# Building an antibody interface around a loop glutamate in an ELMO domain protein

A glutamate in a short loop between helices, flanked by a leucine and an aspartate, was the most distinctive residue of this site. The target was an ELMO domain-containing protein from grasses (Poaceae), possibly a single domain of it, and the binder was an antibody Fv. All structures and binding outcomes here were computed predictions; nothing was measured experimentally.

Target sequence: ISSAAKPRSLIGAVFLNLLIENDRAFDILYCITFKLMDRKWLEMHATYMDFNTVIKSTRRQLERELLLEDIQQIEDMPSYSFLAR

Starting Fv: VH: EVQLQESGPSLVKPSQTLSLTCSVTGDSVSRGSWSWIRKFPGNKLEYMGYILAIGTTGYHPSLKSRISITRDTSKNQYYLQLNSVTTEDTATYYCASIYDGVWGAGTTVTVSS VL: DIVLTQSPATLSVTPGDSVSLSCRASQSVDNYLHWYQQKSHESPRLLIKYLTRSMSGIPSRFSGSGSGTDFTLSINSVETEDFGMYFCQQRQQLPFTFGGGTKLEIK

Folding the sequences together gives this model.
């Protein structure tokens, strides 16, 4: 989309606010990312050839979650719930 | 703990601009994300739009050309502006905290000549 | 626009009964489905967001379930304070739309 400046600076700003609220936000996001990748790998019946597709799908979902209207802290991300499983 | 109160005119003439204020207590307008919702006669709800903590807005596509949601952090208020109203804009208007899921009491606005 | 169809329109029950309220979407909304309660003479409040996440202070008798297009709000052992209107809302895409509501009333 032509609004090319939009996604990166906005997601970065959201994440900086999350880090202010919880200085372990990066570590938590890292854990969420692995859990989500694992779920997507299994759901897609992925093979070695699908690795980049799984990564892109995971990134897209996490970026969408960070831009949701009700995220004030890292624990608010919908995918945070996967850490309990 | 978060409380919201709508204020503004109860009667607006067609083609005019409807302006409503939401006063927020118990949280900072600059920290939260806030929305406007309206309920039409017949109990149909319509989500009008939002303003995020970082200042980004999102609007119902059919309202996009005439709606504006803004805020004033010094007054701890946020606002709805709806231009060029018609009788179809008659509704009860609610402000709401997106994060807490709490709505104000609502204010009824009638659009009539 | 994504249409949310709630059923039944009215559900009459005796306190202590367990009930299920249905919300069906015209296309997938993933887990971006929220439930609100509006009691008589009160403002709506959010009960559950993202399908299953209960808001703080919501009694455990409320739970959400479902996937994709078919969603259920369950209330185990209805209490007298539970009577009122219940709405689902999708936030998958703008416009964020609401269902028509289910009225939970005393039999």
């Amino acid at each position: 989309i032509s609004s090319a400046a939009k996604p990166r600076s906005l997601i970065g700003a959201v994440f900086l606010n999350l880090l202010i609220e919880n200085d372990r936000a990066f570590d938590i996001l890292y854990c969420i990312t692995f859990k989500l990748m694992d779920r997507k790998w299994l759901e897609m019946h992925a093979t070695y050839m699908d690795f980049n597709t799984v990564i892109k799908s995971t990134r897209r979902q996490l970026e969408r979650e960070l831009l949701l209207e009700d995220i004030q802290q890292i624990e608010d991300m919908p995918s945070y719930s996967f850490l309990a499983r | 703990e978060v409380q919201l109160q709508e204020s503004g005119p109860s009667l607006v003439k067609p083609s005019q601009t409807l302006s409503l204020t939401c006063s927020v207590t118990g949280d900072s307008v600059s920290r939260g994300s806030w929305s406007w919702i309206r309920k039409f006669p017949g109990n149909k709800l319509e989500y009008m739009g939002y303003i995020l903590a970082i200042g980004t807005t999102g609007y119902h596509p059919s309202l996009k050309s005439r709606i504006s949601i803004t805020r004033d952090t010094s007054k701890n208020q946020y606002y709805l502006q709806l231009n060029s109203v018609t009788t179809e804009d008659t509704a009860t208007y609610y402000c709401a905290s997106i994060y807490d899921g709490v709505w104000g009491a609502g204010t009824t606005v009638t659009v009539s000549s | 626009d994504i249409v949310l169809t709630q059923s039944p329109a009215t559900l009459s029950v005796t306190p202590g009964d367990s009930v299920s309220l249905s919300c069906r979407a015209s296309q997938s909304v993933d887990n971006y489905l929220h439930w609100y309660q509006q009691k008589s003479h009160e403002s709506p409040r959010l009960l559950i967001k993202y399908l299953t996440r209960s808001m703080s202070g919501i009694p455990s008798r409320f739970s959400g379930s479902g996937s994709g297009t078919d969603f259920t709000l369950s209330i185990n052992s209805v209490e007298t304070e539970d009577f009122g209107m219940y709405f689902c809302q999708q936030r998958q895409q703008l416009p964020f739309t609401f269902g028509g509501g289910t009225k939970l009333e005393i039999k």

Numbering is sequential along each chain, not an antibody scheme. Binder residues are marked VH or VL, and unmarked ones belong to the target.

At the start, target Glu69 formed a salt bridge with VL Arg91 and lay against VH Tyr50, VH Leu52, VH Ile98 and VL Phe96. Its neighbour Asp70 paired with VL Lys49. Each variant was made from the current lead, initially this Fv, and compared with it.

## 1. VL position 50

With glycine in place of VL Tyr50, predicted affinity was far lower. The tyrosine had rested against Leu68, Asp70 and Pro78 and hydrogen-bonded to Asp70. No reliable complex emerged without it, probably because glycine supplies neither a packing surface nor a hydroxyl.

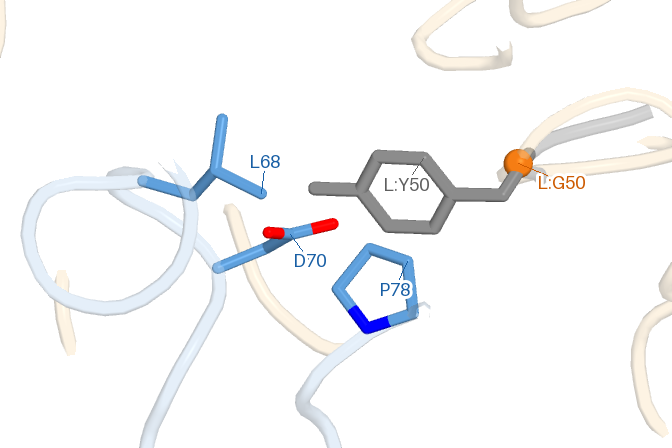
Glycine (orange) in place of VL Tyr50 (gray), with target Leu68, Asp70 and Pro78 in blue. In every panel, a dashed line is a polar contact in that particular model; the description keeps to bonds found in a majority of the models.

## 2. VH positions 31 and 50

Glycine in place of VH Arg31 and isoleucine in place of VH Tyr50 made the modelled interaction much weaker. The arginine had only grazed Gln72, while the tyrosine had lain against Glu69. The variant could not be placed confidently, and either replacement could have been responsible.

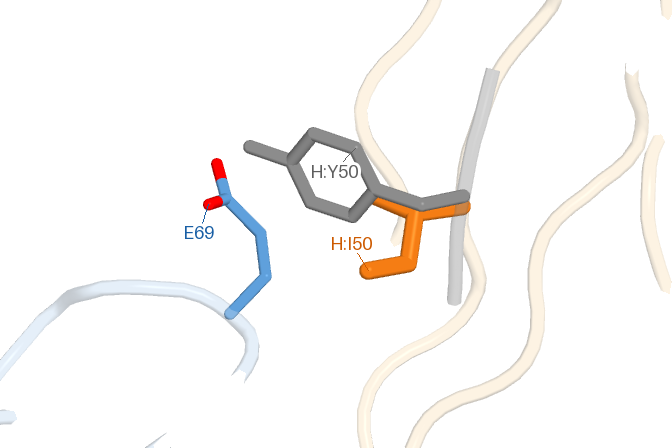
Isoleucine in place of VH Tyr50 near Glu69, overlaid on the earlier pose.

## 3. VH position 99 and VL position 53

A variant with threonine in place of VH Tyr99 and methionine in place of VL Arg53 was predicted to bind far worse. The tyrosine had contacted Asp70, Gln72 and Asp76, and the arginine had hydrogen-bonded to the backbone of Asp76 and Met77. Threonine's short reach or methionine's lack of side-chain donors might explain why the pose became uncertain.

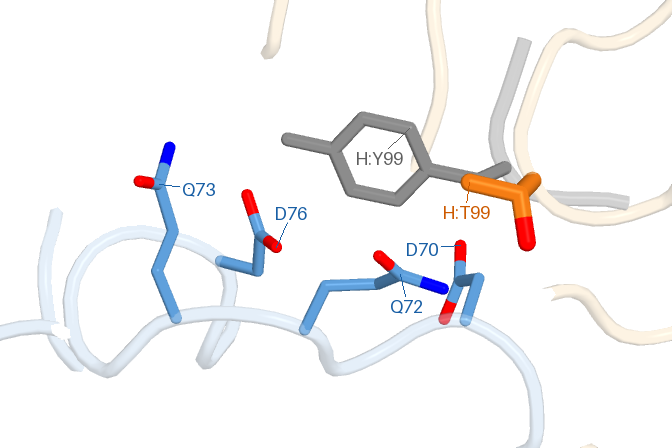
Threonine in place of VH Tyr99, with Asp70, Gln72 and Asp76.

## 4. VL position 92

Methionine in place of VL Gln92 raised predicted affinity, and this variant became the current lead. Hydrogen bonds to Arg64 gave way to packing against it, which suits a flexible nonpolar side chain beside arginine's long stem.

Elsewhere, VH Ser35 and VH Tyr47 gained hydrogen bonds to Glu69, while VH Tyr99 lost contact with Asp76. The benefit may therefore have come partly from a different seating of the target loop.

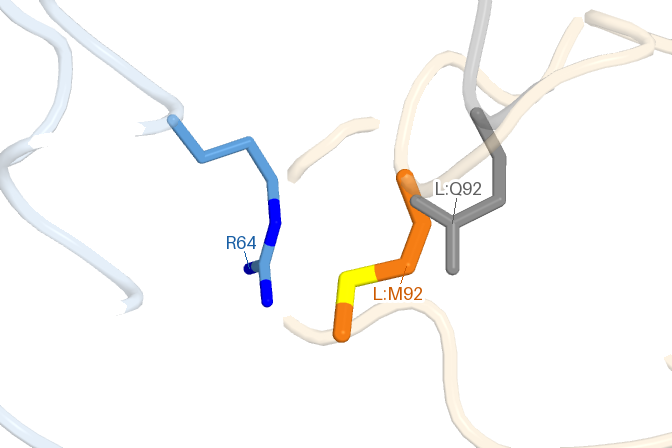
Methionine in place of VL Gln92, beside Arg64.

## 5. VH position 99

Lysine in place of VH Tyr99 sharply lowered predicted affinity. The ring had lain against Asp70 and Gln72, and lysine gave no dependable pose. Despite the nearby acids, a positive charge apparently could not substitute for that flat surface.

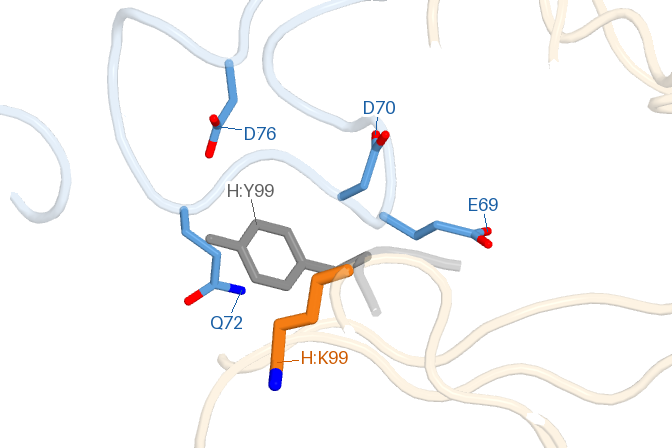
Lysine in place of VH Tyr99, with Glu69, Asp70, Gln72 and Asp76.

## 6. VH position 99 and VL position 53

With phenylalanine in place of VH Tyr99 and serine in place of VL Arg53, the modelled interaction got weaker. Phenylalanine preserved the packing against Asp70 and Gln72, but serine lost the arginine's hydrogen bonds to the backbone of Asp76, Met77 and Pro78. That made serine the likelier cause, although it was not tested alone.

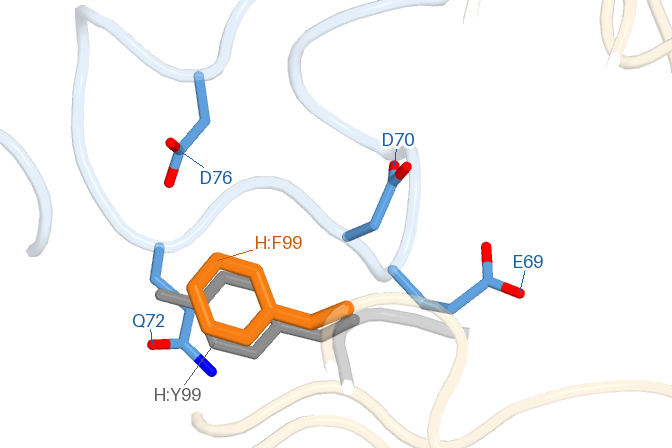
Phenylalanine in place of VH Tyr99, near Asp70, Gln72 and Asp76.

## 7. VH position 99 and VL position 30

Lysine in place of VH Tyr99, paired with serine in place of VL Asp30, gave far lower predicted affinity. The aspartate had merely brushed Gln61. No trustworthy pose resulted, as with the lysine alone.

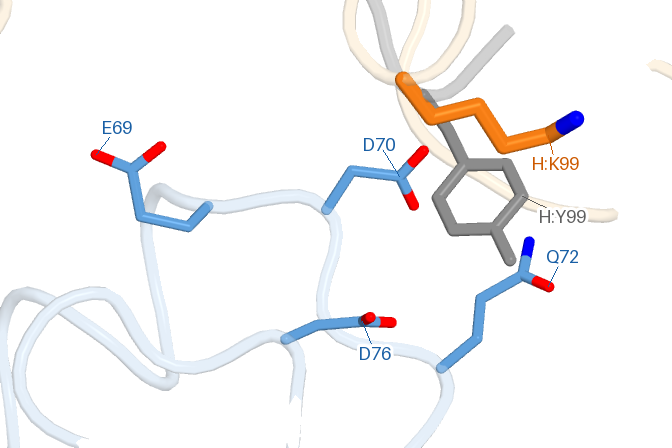
Lysine in place of VH Tyr99, beside Asp70, Gln72 and Asp76.

## 8. VH positions 52 and 54

Phenylalanine in place of VH Leu52 and tyrosine in place of VH Ile54 greatly weakened the modelled interaction. The leucine had touched Leu67 and Glu69, and the isoleucine had met Leu10 on a helix. Larger rings may have crowded this patch, but the pose was too uncertain to tell.

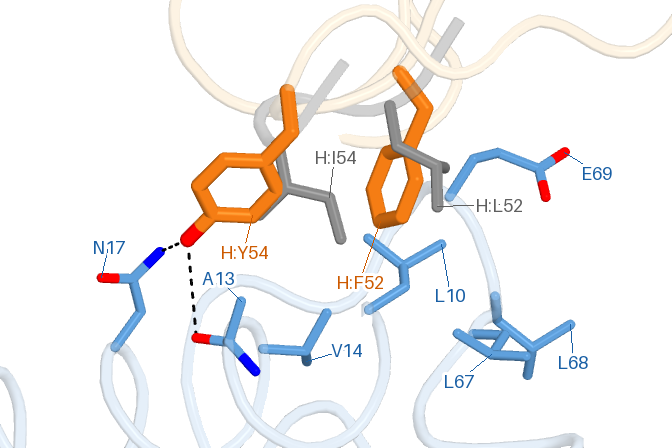
Phenylalanine in place of VH Leu52 and tyrosine in place of VH Ile54, with Leu10, Val14, Leu67 and Glu69.

## 9. VH position 99 and VL position 31

With lysine in place of both VH Tyr99 and VL Asn31, the Fv was predicted to bind much worse. The asparagine had made no consistent target contact. Extra positive charge there did not make up for the missing ring, and no convincing complex formed.

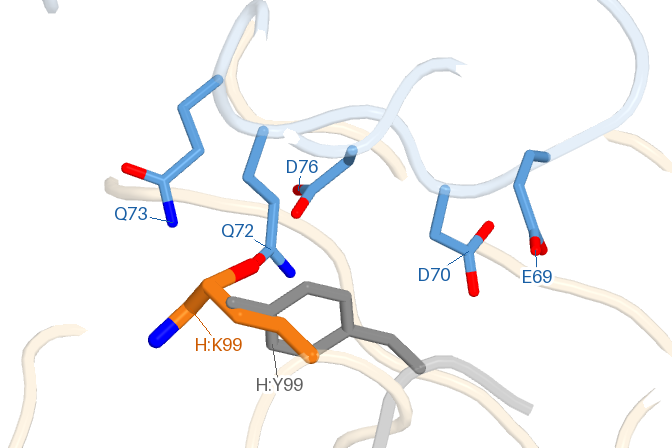
Lysine in place of VH Tyr99, with Asp70, Gln72, Gln73 and Asp76.

## 10. VH positions 33 and 54

Glycine in place of VH Ser33 and valine in place of VH Ile54 left predicted affinity about the same, so the current lead stayed. Glycine exchanged serine's packing against Glu69 for a hydrogen bond between backbones, and valine still reached Leu10. VH Tyr99 regained Asp76 while VH Ser35 and VH Tyr47 lost their bonds to Glu69, changes that may have cancelled out.

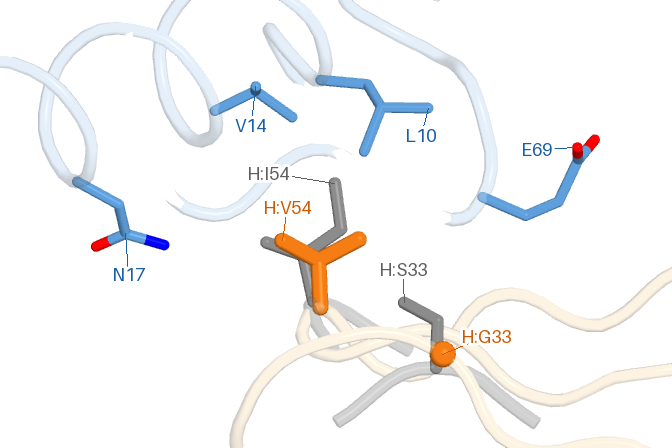
Glycine in place of VH Ser33 and valine in place of VH Ile54, with Leu10, Val14 and Glu69.

## 11. VH position 99

Tryptophan in place of VH Tyr99 made the modelled interaction far weaker. Tyrosine had fitted against Asp70 and Gln72, whereas tryptophan yielded no reliable pose. Aromatic character alone seemed insufficient, and the fused rings may have been too bulky.

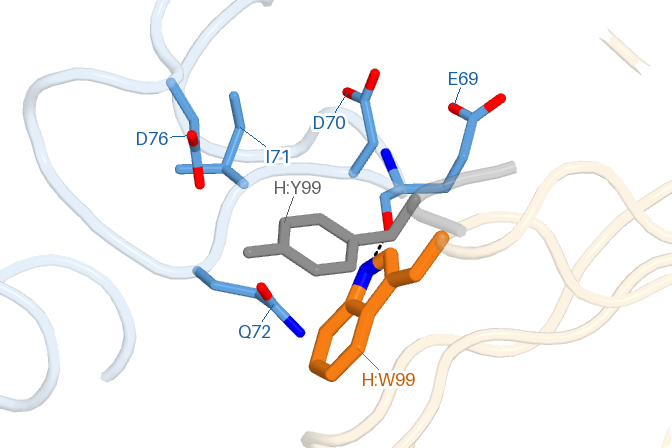
Tryptophan in place of VH Tyr99, near Asp70, Ile71, Gln72 and Asp76.

## 12. VH position 56 and VL position 34

With valine in place of VH Thr56 and tyrosine in place of VL His34, predicted affinity was lower. Valine kept the Leu10 contact, and tyrosine hydrogen-bonded to Asp70, which histidine had hardly reached. VH Arg31 also gained a salt bridge to Glu21. However, VH Ile98 lost Asp70 and VL Tyr32 lost its bonds to Gln61 and Glu65, which perhaps outweighed the gains.

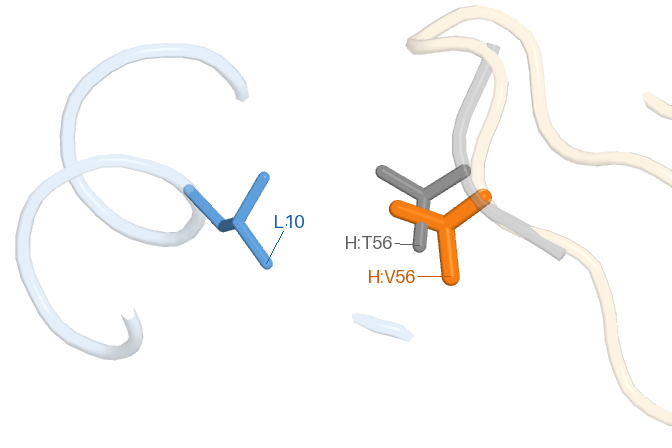
Valine in place of VH Thr56, beside Leu10.

## 13. VH position 34 and VL position 32

The variant with histidine in place of VH Trp34 and arginine in place of VL Tyr32 was predicted to bind far worse. The tyrosine had bonded to Gln61 and Glu65 and leaned against Pro78. The tryptophan had scarcely met Glu69, but this position usually supports the VH core. Either loss could have accounted for the unresolved pose.

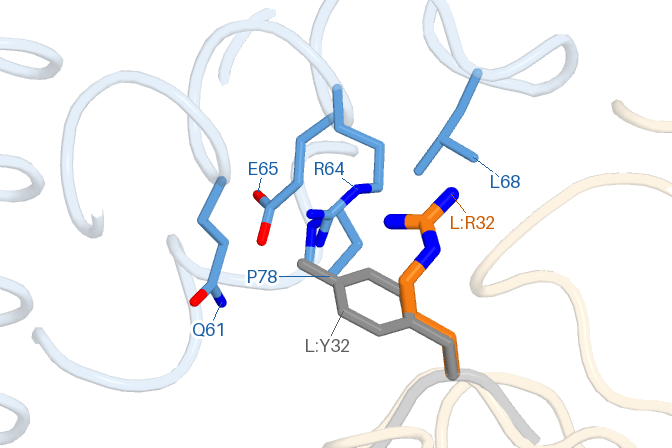
Arginine in place of VL Tyr32, overlaid on the earlier pose, with Gln61, Arg64, Glu65 and Pro78.

## 14. VH position 98 and VL position 50

Lysine in place of VH Ile98 and asparagine in place of VL Tyr50 lowered predicted affinity greatly. The isoleucine had packed against Glu69 and Asp70, and the tyrosine against Leu68, Asp70 and Pro78. The Fv found no clear placement, suggesting that even this acidic loop needed nonpolar support.

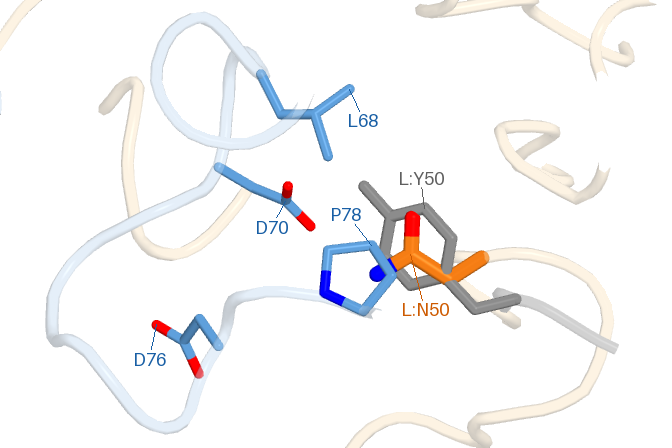
Asparagine in place of VL Tyr50, with Leu68, Asp70 and Pro78.

## 15. VL positions 91 and 96

With lysine in place of VL Arg91 and tyrosine in place of VL Phe96, the modelled interaction got stronger, and both were carried forward. Lysine kept the salt bridge to Glu69 and added a hydrogen bond from its backbone to Arg64. Tyrosine, like phenylalanine, made only glancing contact. Packing against Arg64 passed from VL Met92 to VL Tyr32. The slimmer cation may have fitted better, but neither replacement was tested separately.

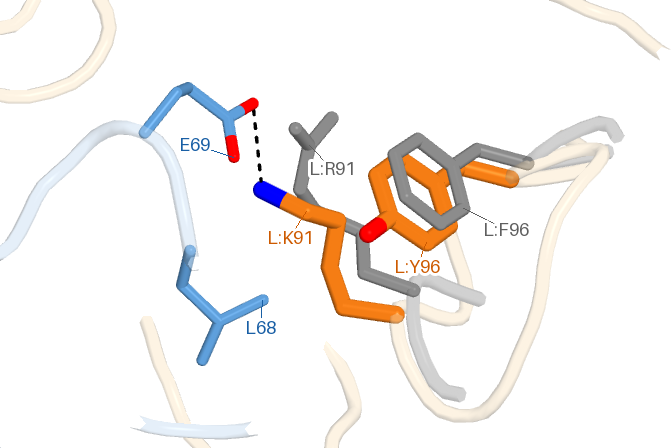
Lysine in place of VL Arg91 and tyrosine in place of VL Phe96, with Leu68 and Glu69.

## 16. VH positions 50 and 54

Valine in place of both VH Tyr50 and VH Ile54 gave higher predicted affinity, making this the current lead. VH Val50 still lay against Glu69, while VH Val54 kept Val14 but left Leu10. VH Ser35 regained its bond to Glu69, VH Tyr47 packed against that glutamate, and VL Leu94 reached Ile1, although VL Asp30 lost a salt bridge to Arg39.

Smaller side chains may have let the loop settle better. Isoleucine, though similar to valine, had fared badly at VH position 50 in variant 2, so the accompanying replacements probably mattered.

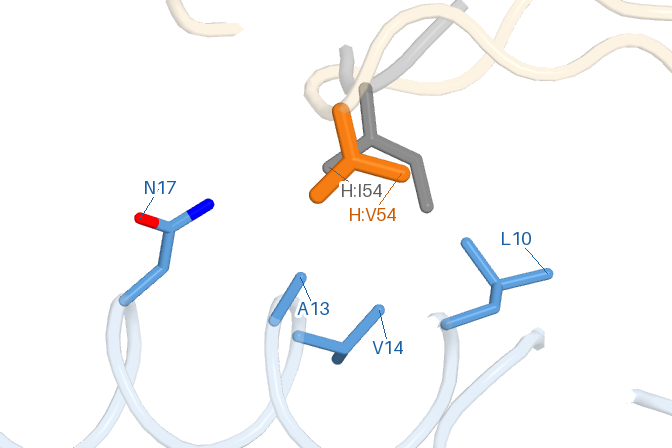
Valine in place of VH Ile54, with Leu10, Ala13, Val14 and Asn17.

## 17. VL positions 49 and 92

Arginine in place of VL Lys49 and glutamine in place of VL Met92 left predicted affinity essentially unchanged, and neither was kept. Arginine formed salt bridges with both Asp70 and Asp76, where lysine had reached only Asp70. Glutamine bonded to Arg64 through its backbone, as methionine by then did. The contacts did not explain the absence of a gain.

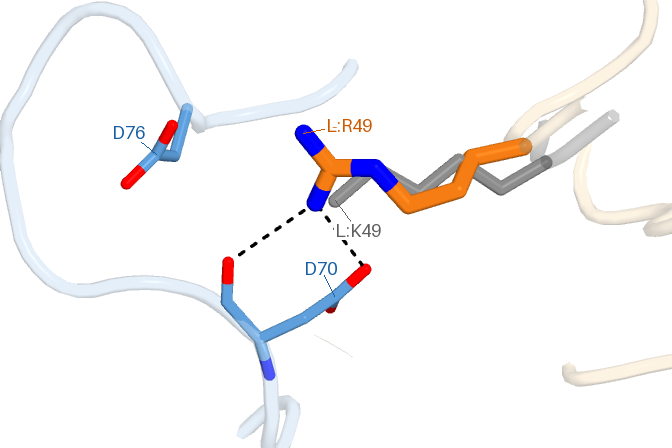
Arginine in place of VL Lys49, beside Asp70 and Asp76.

## 18. VL positions 32 and 91

With methionine in place of VL Tyr32 and histidine in place of VL Lys91, the Fv was predicted to bind much worse. Methionine touched Arg64 and Leu68 but lost tyrosine's hydrogen bonds to Gln61, Arg64 and Glu65. Histidine, usually neutral, offered Glu69 a hydrogen bond instead of a salt bridge. VH Ser35 and VH Tyr47 also released Glu69, and new bonds from VL Tyr96 to Glu69 and VH Tyr99 to Asp76 apparently did not compensate.

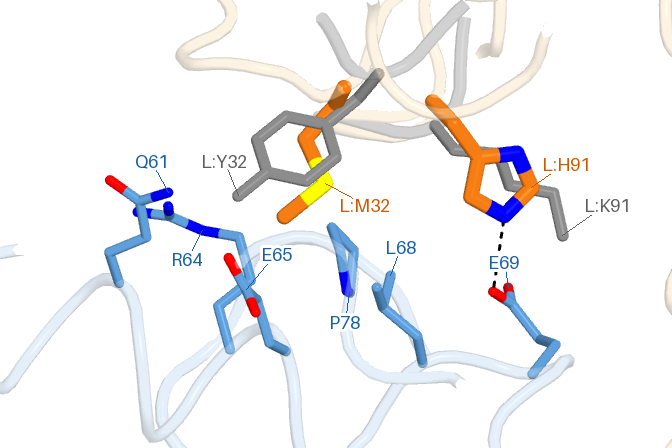
Methionine in place of VL Tyr32 and histidine in place of VL Lys91, with Gln61, Arg64, Glu65 and Glu69.

## The final design and what the target favors

Variant 16 was the best overall, with a confidently modelled interface and far higher predicted affinity than the start. It carried the replacements VH Val50, VH Val54, VL Lys91, VL Met92 and VL Tyr96.

Final Fv: VH: EVQLQESGPSLVKPSQTLSLTCSVTGDSVSRGSWSWIRKFPGNKLEYMGVILAVGTTGYHPSLKSRISITRDTSKNQYYLQLNSVTTEDTATYYCASIYDGVWGAGTTVTVSS VL: DIVLTQSPATLSVTPGDSVSLSCRASQSVDNYLHWYQQKSHESPRLLIKYLTRSMSGIPSRFSGSGSGTDFTLSINSVETEDFGMYFCQQKMQLPYTFGGGTKLEIK

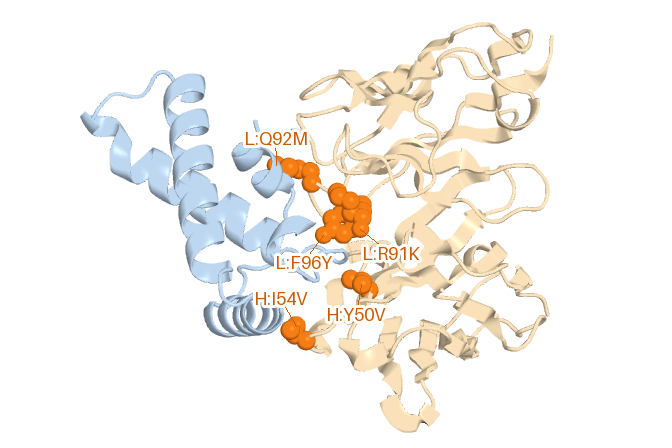
The final complex, with the target pale blue, the binder pale orange and side chains that differ from the start as orange spheres.

The predictions favored surrounding Glu69 with a cation at VL position 91, hydroxyls from VH Ser35 and VH Tyr47, and aliphatic packing from VH Val50, VH Leu52 and VH Ile98. Around Asp70, they favored a cation at VL position 49, tyrosine at VL position 50 and a tyrosine-sized ring at VH position 99. On the flanks, they preferred hydrogen bonding from VL Tyr32 and VL Arg53, with compact side chains facing Leu10 and Val14.

The clearest things to avoid were stripping the ring from VL Tyr50 and putting lysine or tryptophan in place of VH Tyr99. Less directly, paired replacements argued against large aromatics at VH positions 52 and 54, and against giving up the flanking hydrogen bonds or the positive charge facing Glu69.